# Recognition of an IPP helix by a minibinder

The target is the actin-binding protein IPP from the springtail Folsomia candida, and the sequence used may be a single domain of it. The site lies toward the C-terminal end of that sequence, where a helix and its flanking loops run up to the last residue. The binder is a helical miniprotein of 87 residues.

Target sequence: MSGNRLSSKKLNGNNTSQGMLQPTWEWTRSHDDRILSLLETGFQSDLTLHLGSEGLKVAVHRIFLQAGSPVLNGKIKASIEDLVIENVDSGIFKIMLKYLYTGKSDVEMGDALHLMQLATEYDIKG

Starting binder: SNFKNKLKRLIKKQAEKNGQKSIVEEALKSFEKKEYSPKQMKIKVKIFKNFYNASGYRDEEDEKEIEELEKEVEEEEEKEEEKAKSQ

Computed backbone of the complex, before any changes:
Amino acid sequence: MSGNRLSSKKLNGNNTSQGMLQPTWEWTRSHDDRILSLLETGFQSDLTLHLGSEGLKVAVHRIFLQAGSPVLNGKIKASIEDLVIENVDSGIFKIMLKYLYTGKSDVEMGDALHLMQLATEYDIKG
Amino acid sequence: SNFKNKLKRLIKKQAEKNGQKSIVEEALKSFEKKEYSPKQMKIKVKIFKNFYNASGYRDEEDEKEIEELEKEVEEEEEKEEEKAKSQ
């Protein structure tokens, strides 16, 4: 860390490390964009989900799932690194993940109704 | 269509009562931009009705609106299917 300036380090994130990308906070204009970038990149993820019949792997941060869903909090034990979630549409579940991270969903009404059903199953509010 | 407006109002009211307003907020904006066939609307109404019934919350006015909307969409679907069968 040259110069001991934390903001400078955070502002200069993507030029010399193109093989090992890290989020840069200067690109994110909103809180939601910064937090969503963690889901998109998997930066410092601590849990892998295996979604649906295809077993789609998604790297997540357990604290967002545990904070937003009493059901997921009960399923996520401290010692696990993988969680299998069967009998879900992986696309709808990924949208629910974005909601857990940002409090927003950007979906068409048909998917929103399926999301409401899934959120009820996982006791997600708000 | 009129079906869209009725369903949108019901979804918004239910989401507010269930504390799920944020889940549907962007979808409601997108919903206004699209057109749906009676068959597509029937499916959406059915999904909403199932969600309403599973929620445990009951409101007599909403239940009447849901039943009326479901019946109206089914009647419109039947009309459309009869047109498609008549050569």

All structures and binding outcomes here are estimates from computation, and none has been measured. Each design is made from the baseline, the best design so far, and is compared with it. The starting binder has no reliably modelled position on the target, so its residues have no assignable contacts.

## Binder helices 2 and 3 and the loop between them

The first design puts valine in place of Ile23, in binder helix 2. The edit is predicted to impair binding. The shorter side chain leaves the complex unresolved, so no contact explains the result, and the starting binder remains the baseline.

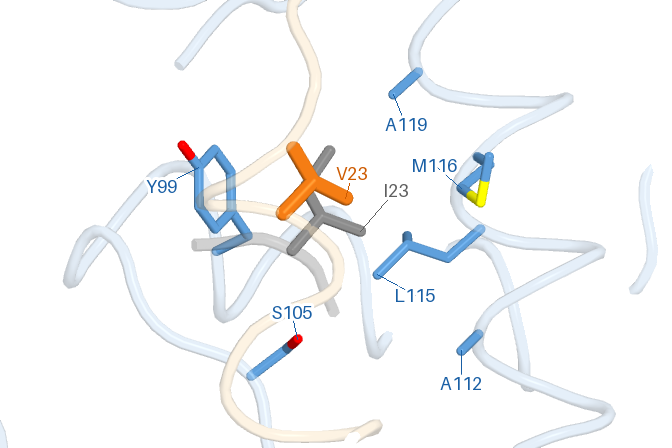
Valine in place of binder Ile23 near target Tyr99 and Leu115, with the old side chain gray, the new one orange and target residues blue. The close-ups each come from a single predicted structure, whose polar contacts are dashed; a bond that most other predictions lack is treated as absent in the text.

Next come tryptophan in place of Ile23 and, in helix 3, lysine in place of Phe51. This design is less likely to bind, by the model, and is set aside. Its placement is again uncertain, and the added bulk cannot be judged apart from the added charge.

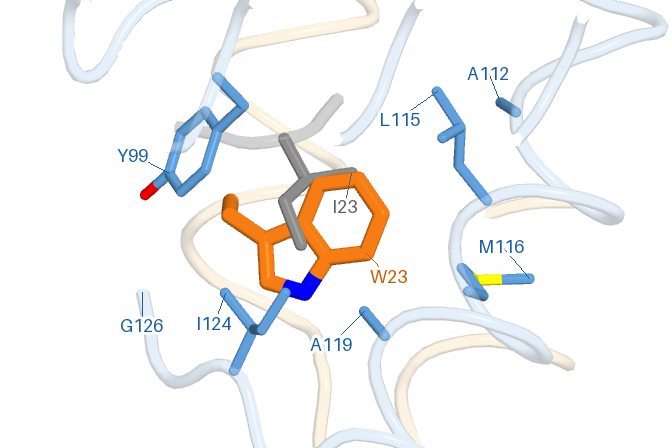
Tryptophan in place of binder Ile23, with target Tyr99, Leu115 and Met116.

Two neighbours in helix 3 change together, with phenylalanine in place of Ile47 and glutamine in place of Phe48. The pair is predicted to impair binding and is dropped. Losing a hydrophobic side chain at 48 may matter, but no dependable structure shows it.

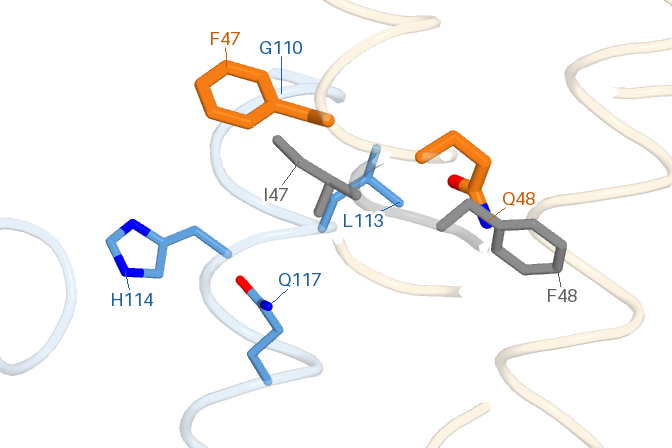
Phenylalanine and glutamine in place of binder Ile47 and Phe48, with target Leu113 and His114.

Threonine in place of Ser22, in helix 2, comes with arginine in place of Tyr36, in the following loop. By the model, binding is less likely. The complex stays undefined, and neither edit is kept.

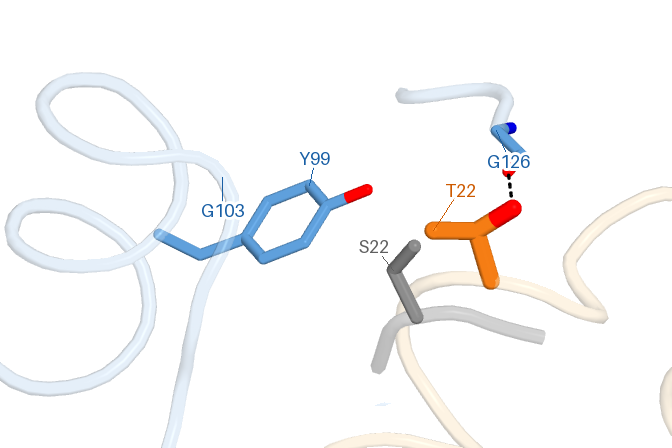
Threonine in place of binder Ser22, with target Tyr99 and Gly126.

Arginine in place of Val24 gives helix 2 a long, charged side chain. This is predicted to impair binding and is discarded, with no reliable contacts to show why.

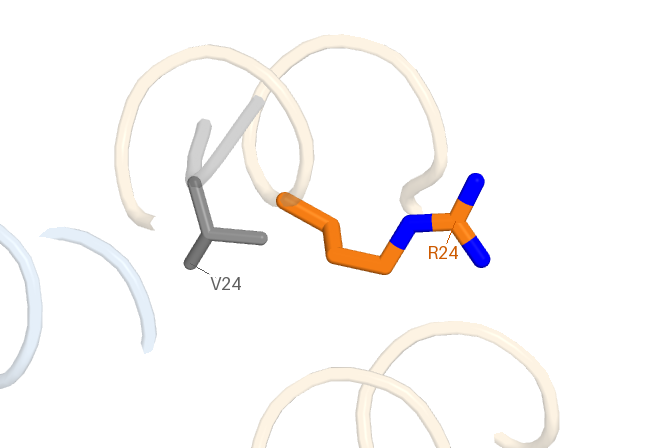
Arginine in place of binder Val24, with the old binder laid onto the new pose and no target residue close enough to draw.

One turn further along, leucine in place of Ala27 adds hydrophobic volume. The design is less likely to bind, by the model, so alanine stays. Crowding is possible, although the binder's position is too doubtful to tell.

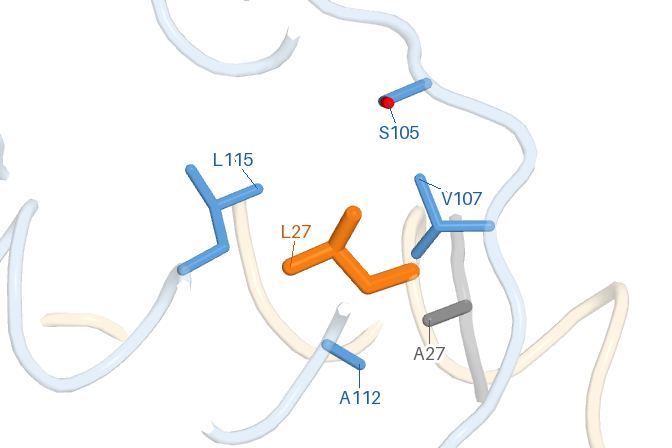
Leucine in place of binder Ala27, with target Val107, Ala112 and Leu115 and the old binder laid onto the new pose.

At the start of helix 2, the edit is tyrosine in place of Gln20. Predicted binding is essentially unchanged. The ring does not settle the binder onto the target and is not adopted.

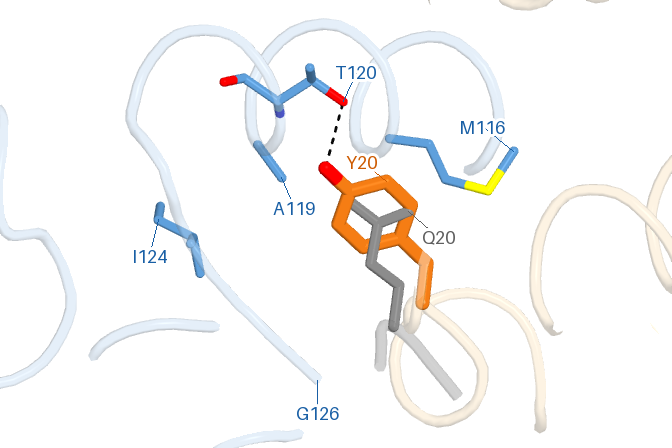
Tyrosine in place of binder Gln20, with target Met116 and Thr120.

Glycine in place of Gln20 is then combined with isoleucine in place of Glu26, also in helix 2. Together they are predicted to impair binding. The arrangement is still uncertain, so the cause is unknown, and the starting binder is still the baseline.

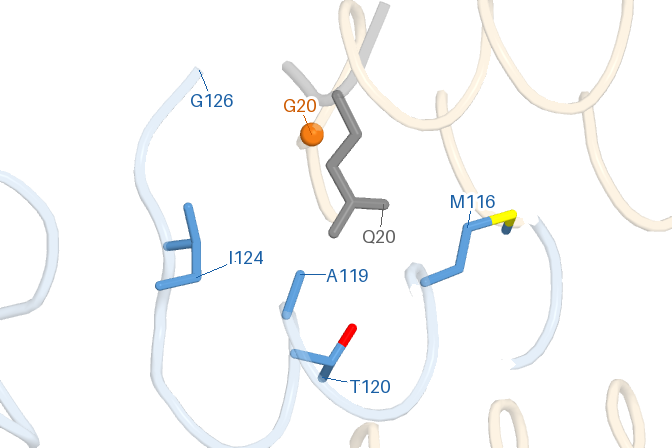
Glycine in place of binder Gln20, with target Met116, Ala119 and Thr120.

## Side chains across the binder's helices

Leucine in place of Lys44, in helix 3, accompanies glutamine in place of Glu76, in helix 4. Neither old residue has a known partner. This design is far more likely to bind, by the model, and becomes the baseline. The complex now has a well-defined structure, in which Leu44 rests against target Met109 while Gln76 makes no consistent contact. Leucine probably suits the nonpolar methionine better than lysine, whose charge is costly to bury, although neither edit is tested alone.

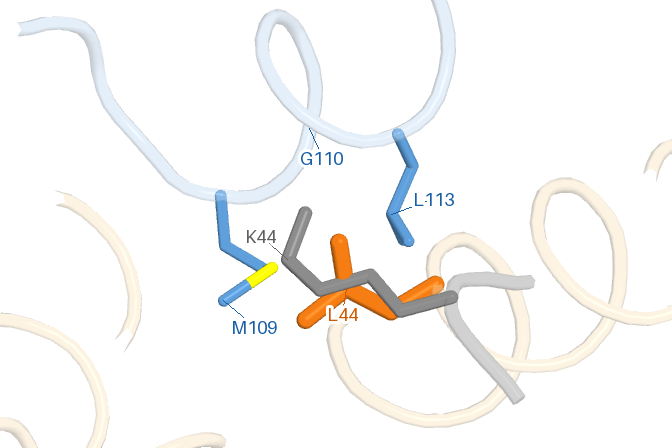
Leucine in place of binder Lys44, with target Met109, Gly110 and Leu113.

The next design has leucine in place of Ala15, in helix 1, and alanine in place of Val24. In the baseline, Ala15 only grazes target Met116, while Val24 lies against it. The edits are predicted to impair binding greatly and are rejected. The defined interface disappears, perhaps because volume is added in one spot and removed in another around the same methionine.

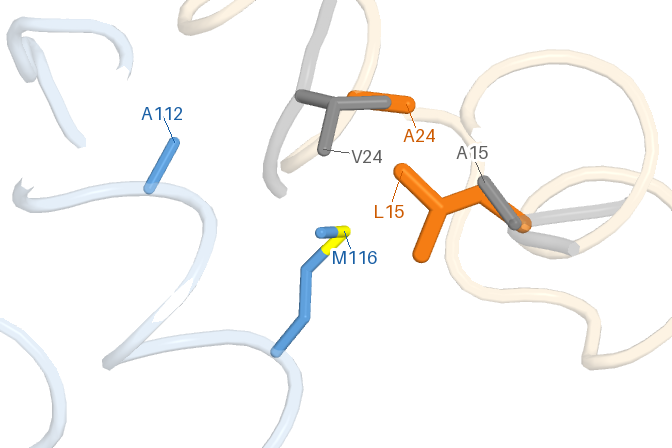
Leucine and alanine in place of binder Ala15 and Val24, with target Ala112 and Met116.

Phe31 in helix 2 contacts target Met109, and the edit is tryptophan in place of Phe31. Binding becomes much less likely, by the model, and phenylalanine stays. No reliable complex remains, which suggests that this space suits a plain phenyl ring but not a larger one bearing a polar group.

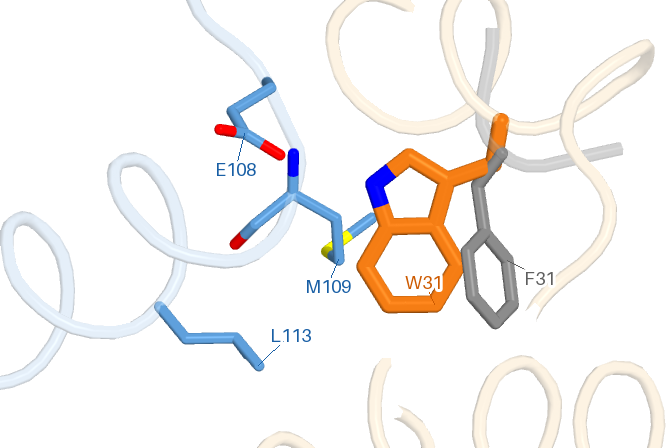
Tryptophan in place of binder Phe31, laid onto the baseline pose, with target Glu108, Met109 and Leu113.

Lysine in place of Phe51 now appears alone, replacing a ring that covers target Met116 and Gln117. It is predicted to impair binding severely and is not kept. The binder loses its defined position, probably because a flexible, charged chain cannot replace the ring's broad nonpolar surface.

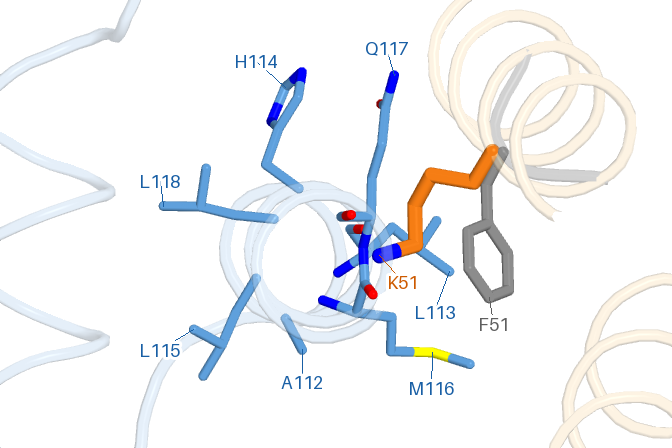
Lysine in place of binder Phe51, laid onto the baseline pose, with target Leu113, Met116 and Gln117.

## Along helix 2 and the adjoining helices

Lysine in place of Ser30 alters a helix 2 residue with no regular target partner. The edit is predicted to improve binding and joins the baseline. Lys30 forms a salt bridge with target Asp106. The likely reason is reach and charge together, since lysine can extend to an acidic loop that serine does not engage.

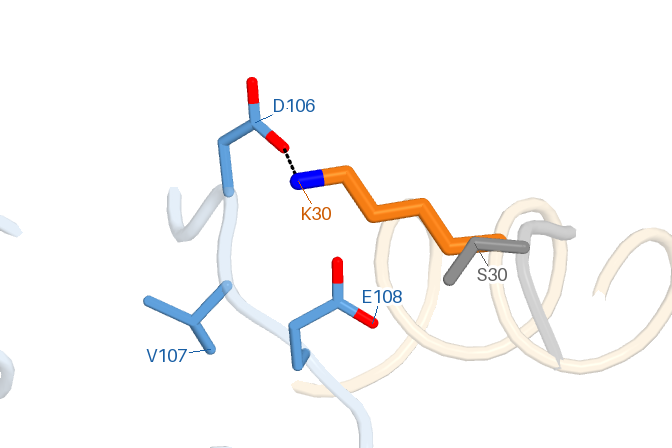
Lysine in place of binder Ser30, with target Asp106, Val107 and Glu108.

Threonine in place of Ile23 is paired with tyrosine in place of Phe31. The isoleucine sits against target Tyr99 and Leu115, and the phenylalanine against target Met109. By the model, this design is far less likely to bind, and it is dropped. Its placement becomes unreliable. Each edit brings a hydroxyl into a largely nonpolar contact, and either could be responsible.

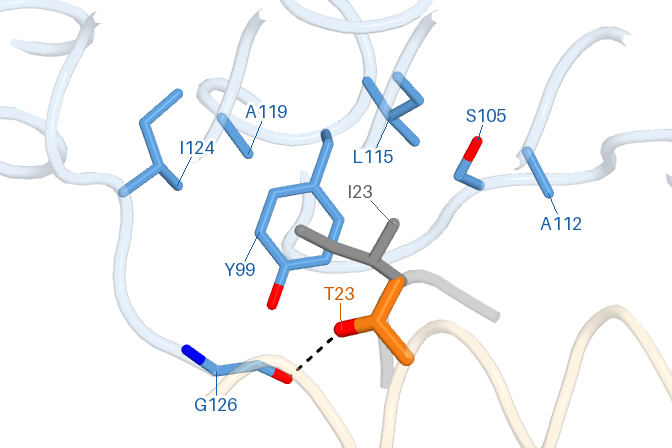
Threonine in place of binder Ile23, with target Tyr99, Ala112 and Leu115.

The following design carries valine in place of Ala27, which touches target Met109, and threonine in place of Ile47, which touches target Leu113 and His114. A large impairment of binding is predicted, and the baseline stands. Yet Val27 reaches target Val107 and Ala112 as well as Met109, and Thr47 keeps the old partners. The backbone of binder Ile23 also gains a hydrogen bond to target Ser105, and binder Glu26 is no longer close to the like charge of target Asp106. These contacts do not explain the loss. Crowding at 27 or poorer hydrophobic burial at 47 might.

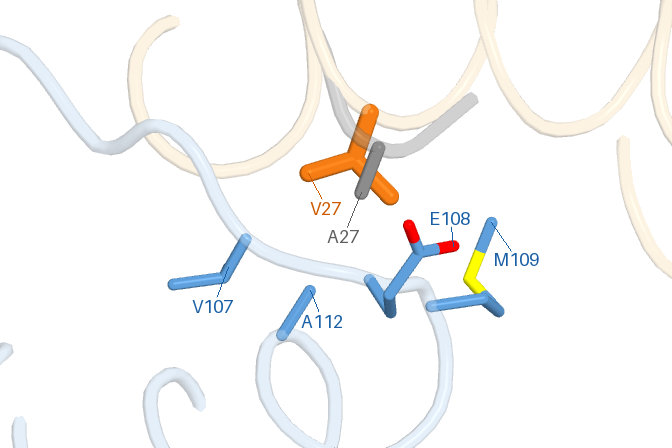
Valine in place of binder Ala27, with target Val107, Met109 and Ala112.

Leucine in place of Gln20 comes with glycine in place of Ser22. Gln20 lies against target Met116 and forms hydrogen bonds to its backbone and to target Thr120. Ser22 forms hydrogen bonds to target Tyr99 and the backbone of target Gly126. The pair is predicted to improve binding, giving a new baseline. Leu20 keeps the nonpolar contact with Met116, Gly22 keeps the backbone-to-backbone bond with Gly126, and binder Val24 now also meets target Met109. The other hydrogen bonds of these two residues vanish. Closer hydrophobic packing may outweigh them, but the credit cannot be divided between the edits.

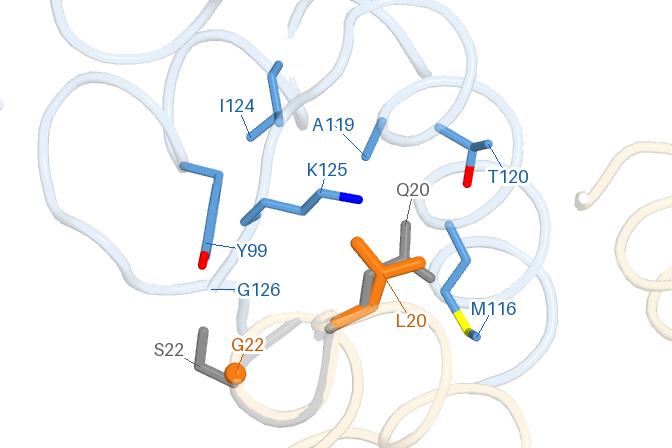
Leucine and glycine in place of binder Gln20 and Ser22, with target Tyr99, Met116, Thr120 and Gly126.

Arginine in place of Ile11, in helix 1, is combined with isoleucine in place of Val24. Ile11 contacts target Met109 and Leu113, while Val24 spans target Met109 and Met116. The design is much less likely to bind, by the model, and is rejected. No dependable interface survives. A buried arginine is a plausible cause, but the larger residue at 24 may contribute, since every design that replaces Val24 fares worse.

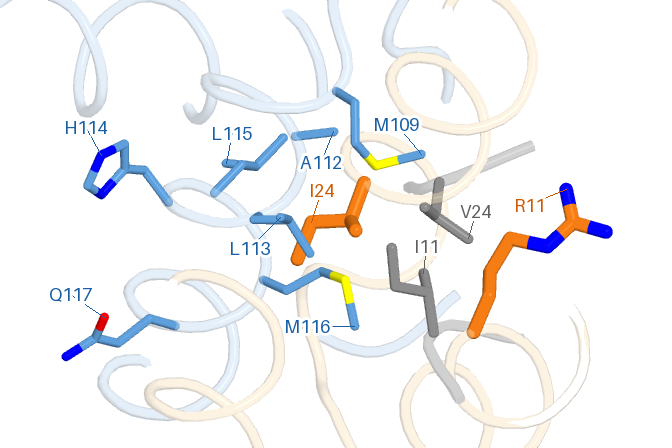
Arginine and isoleucine in place of binder Ile11 and Val24, laid onto the baseline pose, with target Met109, Leu113 and Met116.

Leucine in place of Glu26 removes a negative charge lying near target Asp106. Predicted binding stays about the same, and the edit is not adopted. Leu26 rests against Asp106, while binder Val24 loses touch with target Met109. Any relief of repulsion may be offset by that loss, or by the poor match between leucine and a carboxylate.

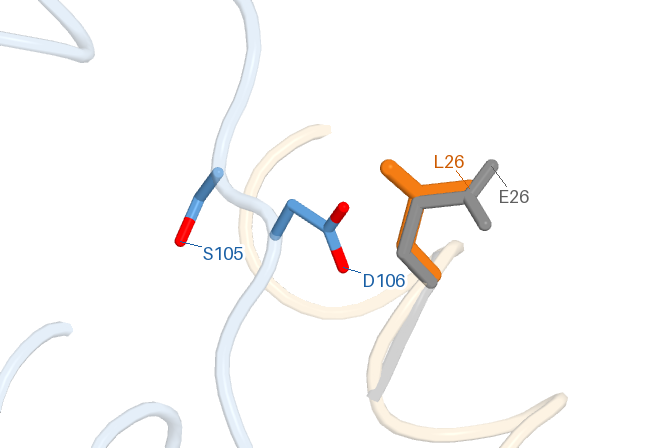
Leucine in place of binder Glu26, with target Ser105 and Asp106.

## The whole interface

The best design carries Leu20, Gly22, Lys30, Leu44 and Gln76. By the model, it is far more likely to bind than the starting binder, and its interface is predicted with confidence.

Final binder: SNFKNKLKRLIKKQAEKNGLKGIVEEALKKFEKKEYSPKQMKILVKIFKNFYNASGYRDEEDEKEIEELEKEVEEQEEKEEEKAKSQ

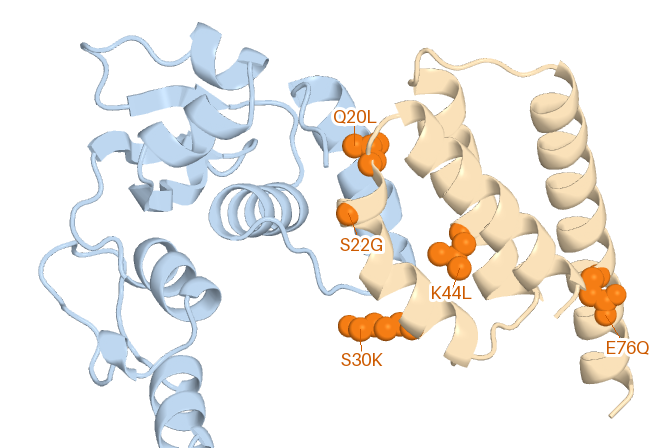
The final complex, with the target pale blue, the binder pale orange and the side chains that differ from the start shown as orange spheres.

The predictions favor a closely fitted hydrophobic surface over target Met109, Leu113 and Met116. Binder Ile11, Val24, Ala27, Leu28, Phe31 and Leu44 surround Met109. Ile11, Ile47 and Phe48 cover Leu113, while Leu20, Val24 and Phe51 cover Met116. Beside them, binder Ile23 meets target Tyr99 and Leu115. The clearest individual preferences are for phenylalanine at 31 and 51, with weaker evidence for isoleucine at 23, valine at 24 and alanine at 27.

At the edges, the predictions favor positive charge facing the target's acidic loop, where binder Lys30 pairs with target Asp106 and binder Lys34 with target Glu108. Binder Gly19 and Gly22 hold target Gly126 through backbone hydrogen bonds, which need no side chain.

The predictions disfavor charged or hydroxyl-bearing replacements in the hydrophobic patch and extra bulk at binder positions 27 and 31, though several of these edits appear only in pairs. Additional contacts alone do not ensure better predicted binding.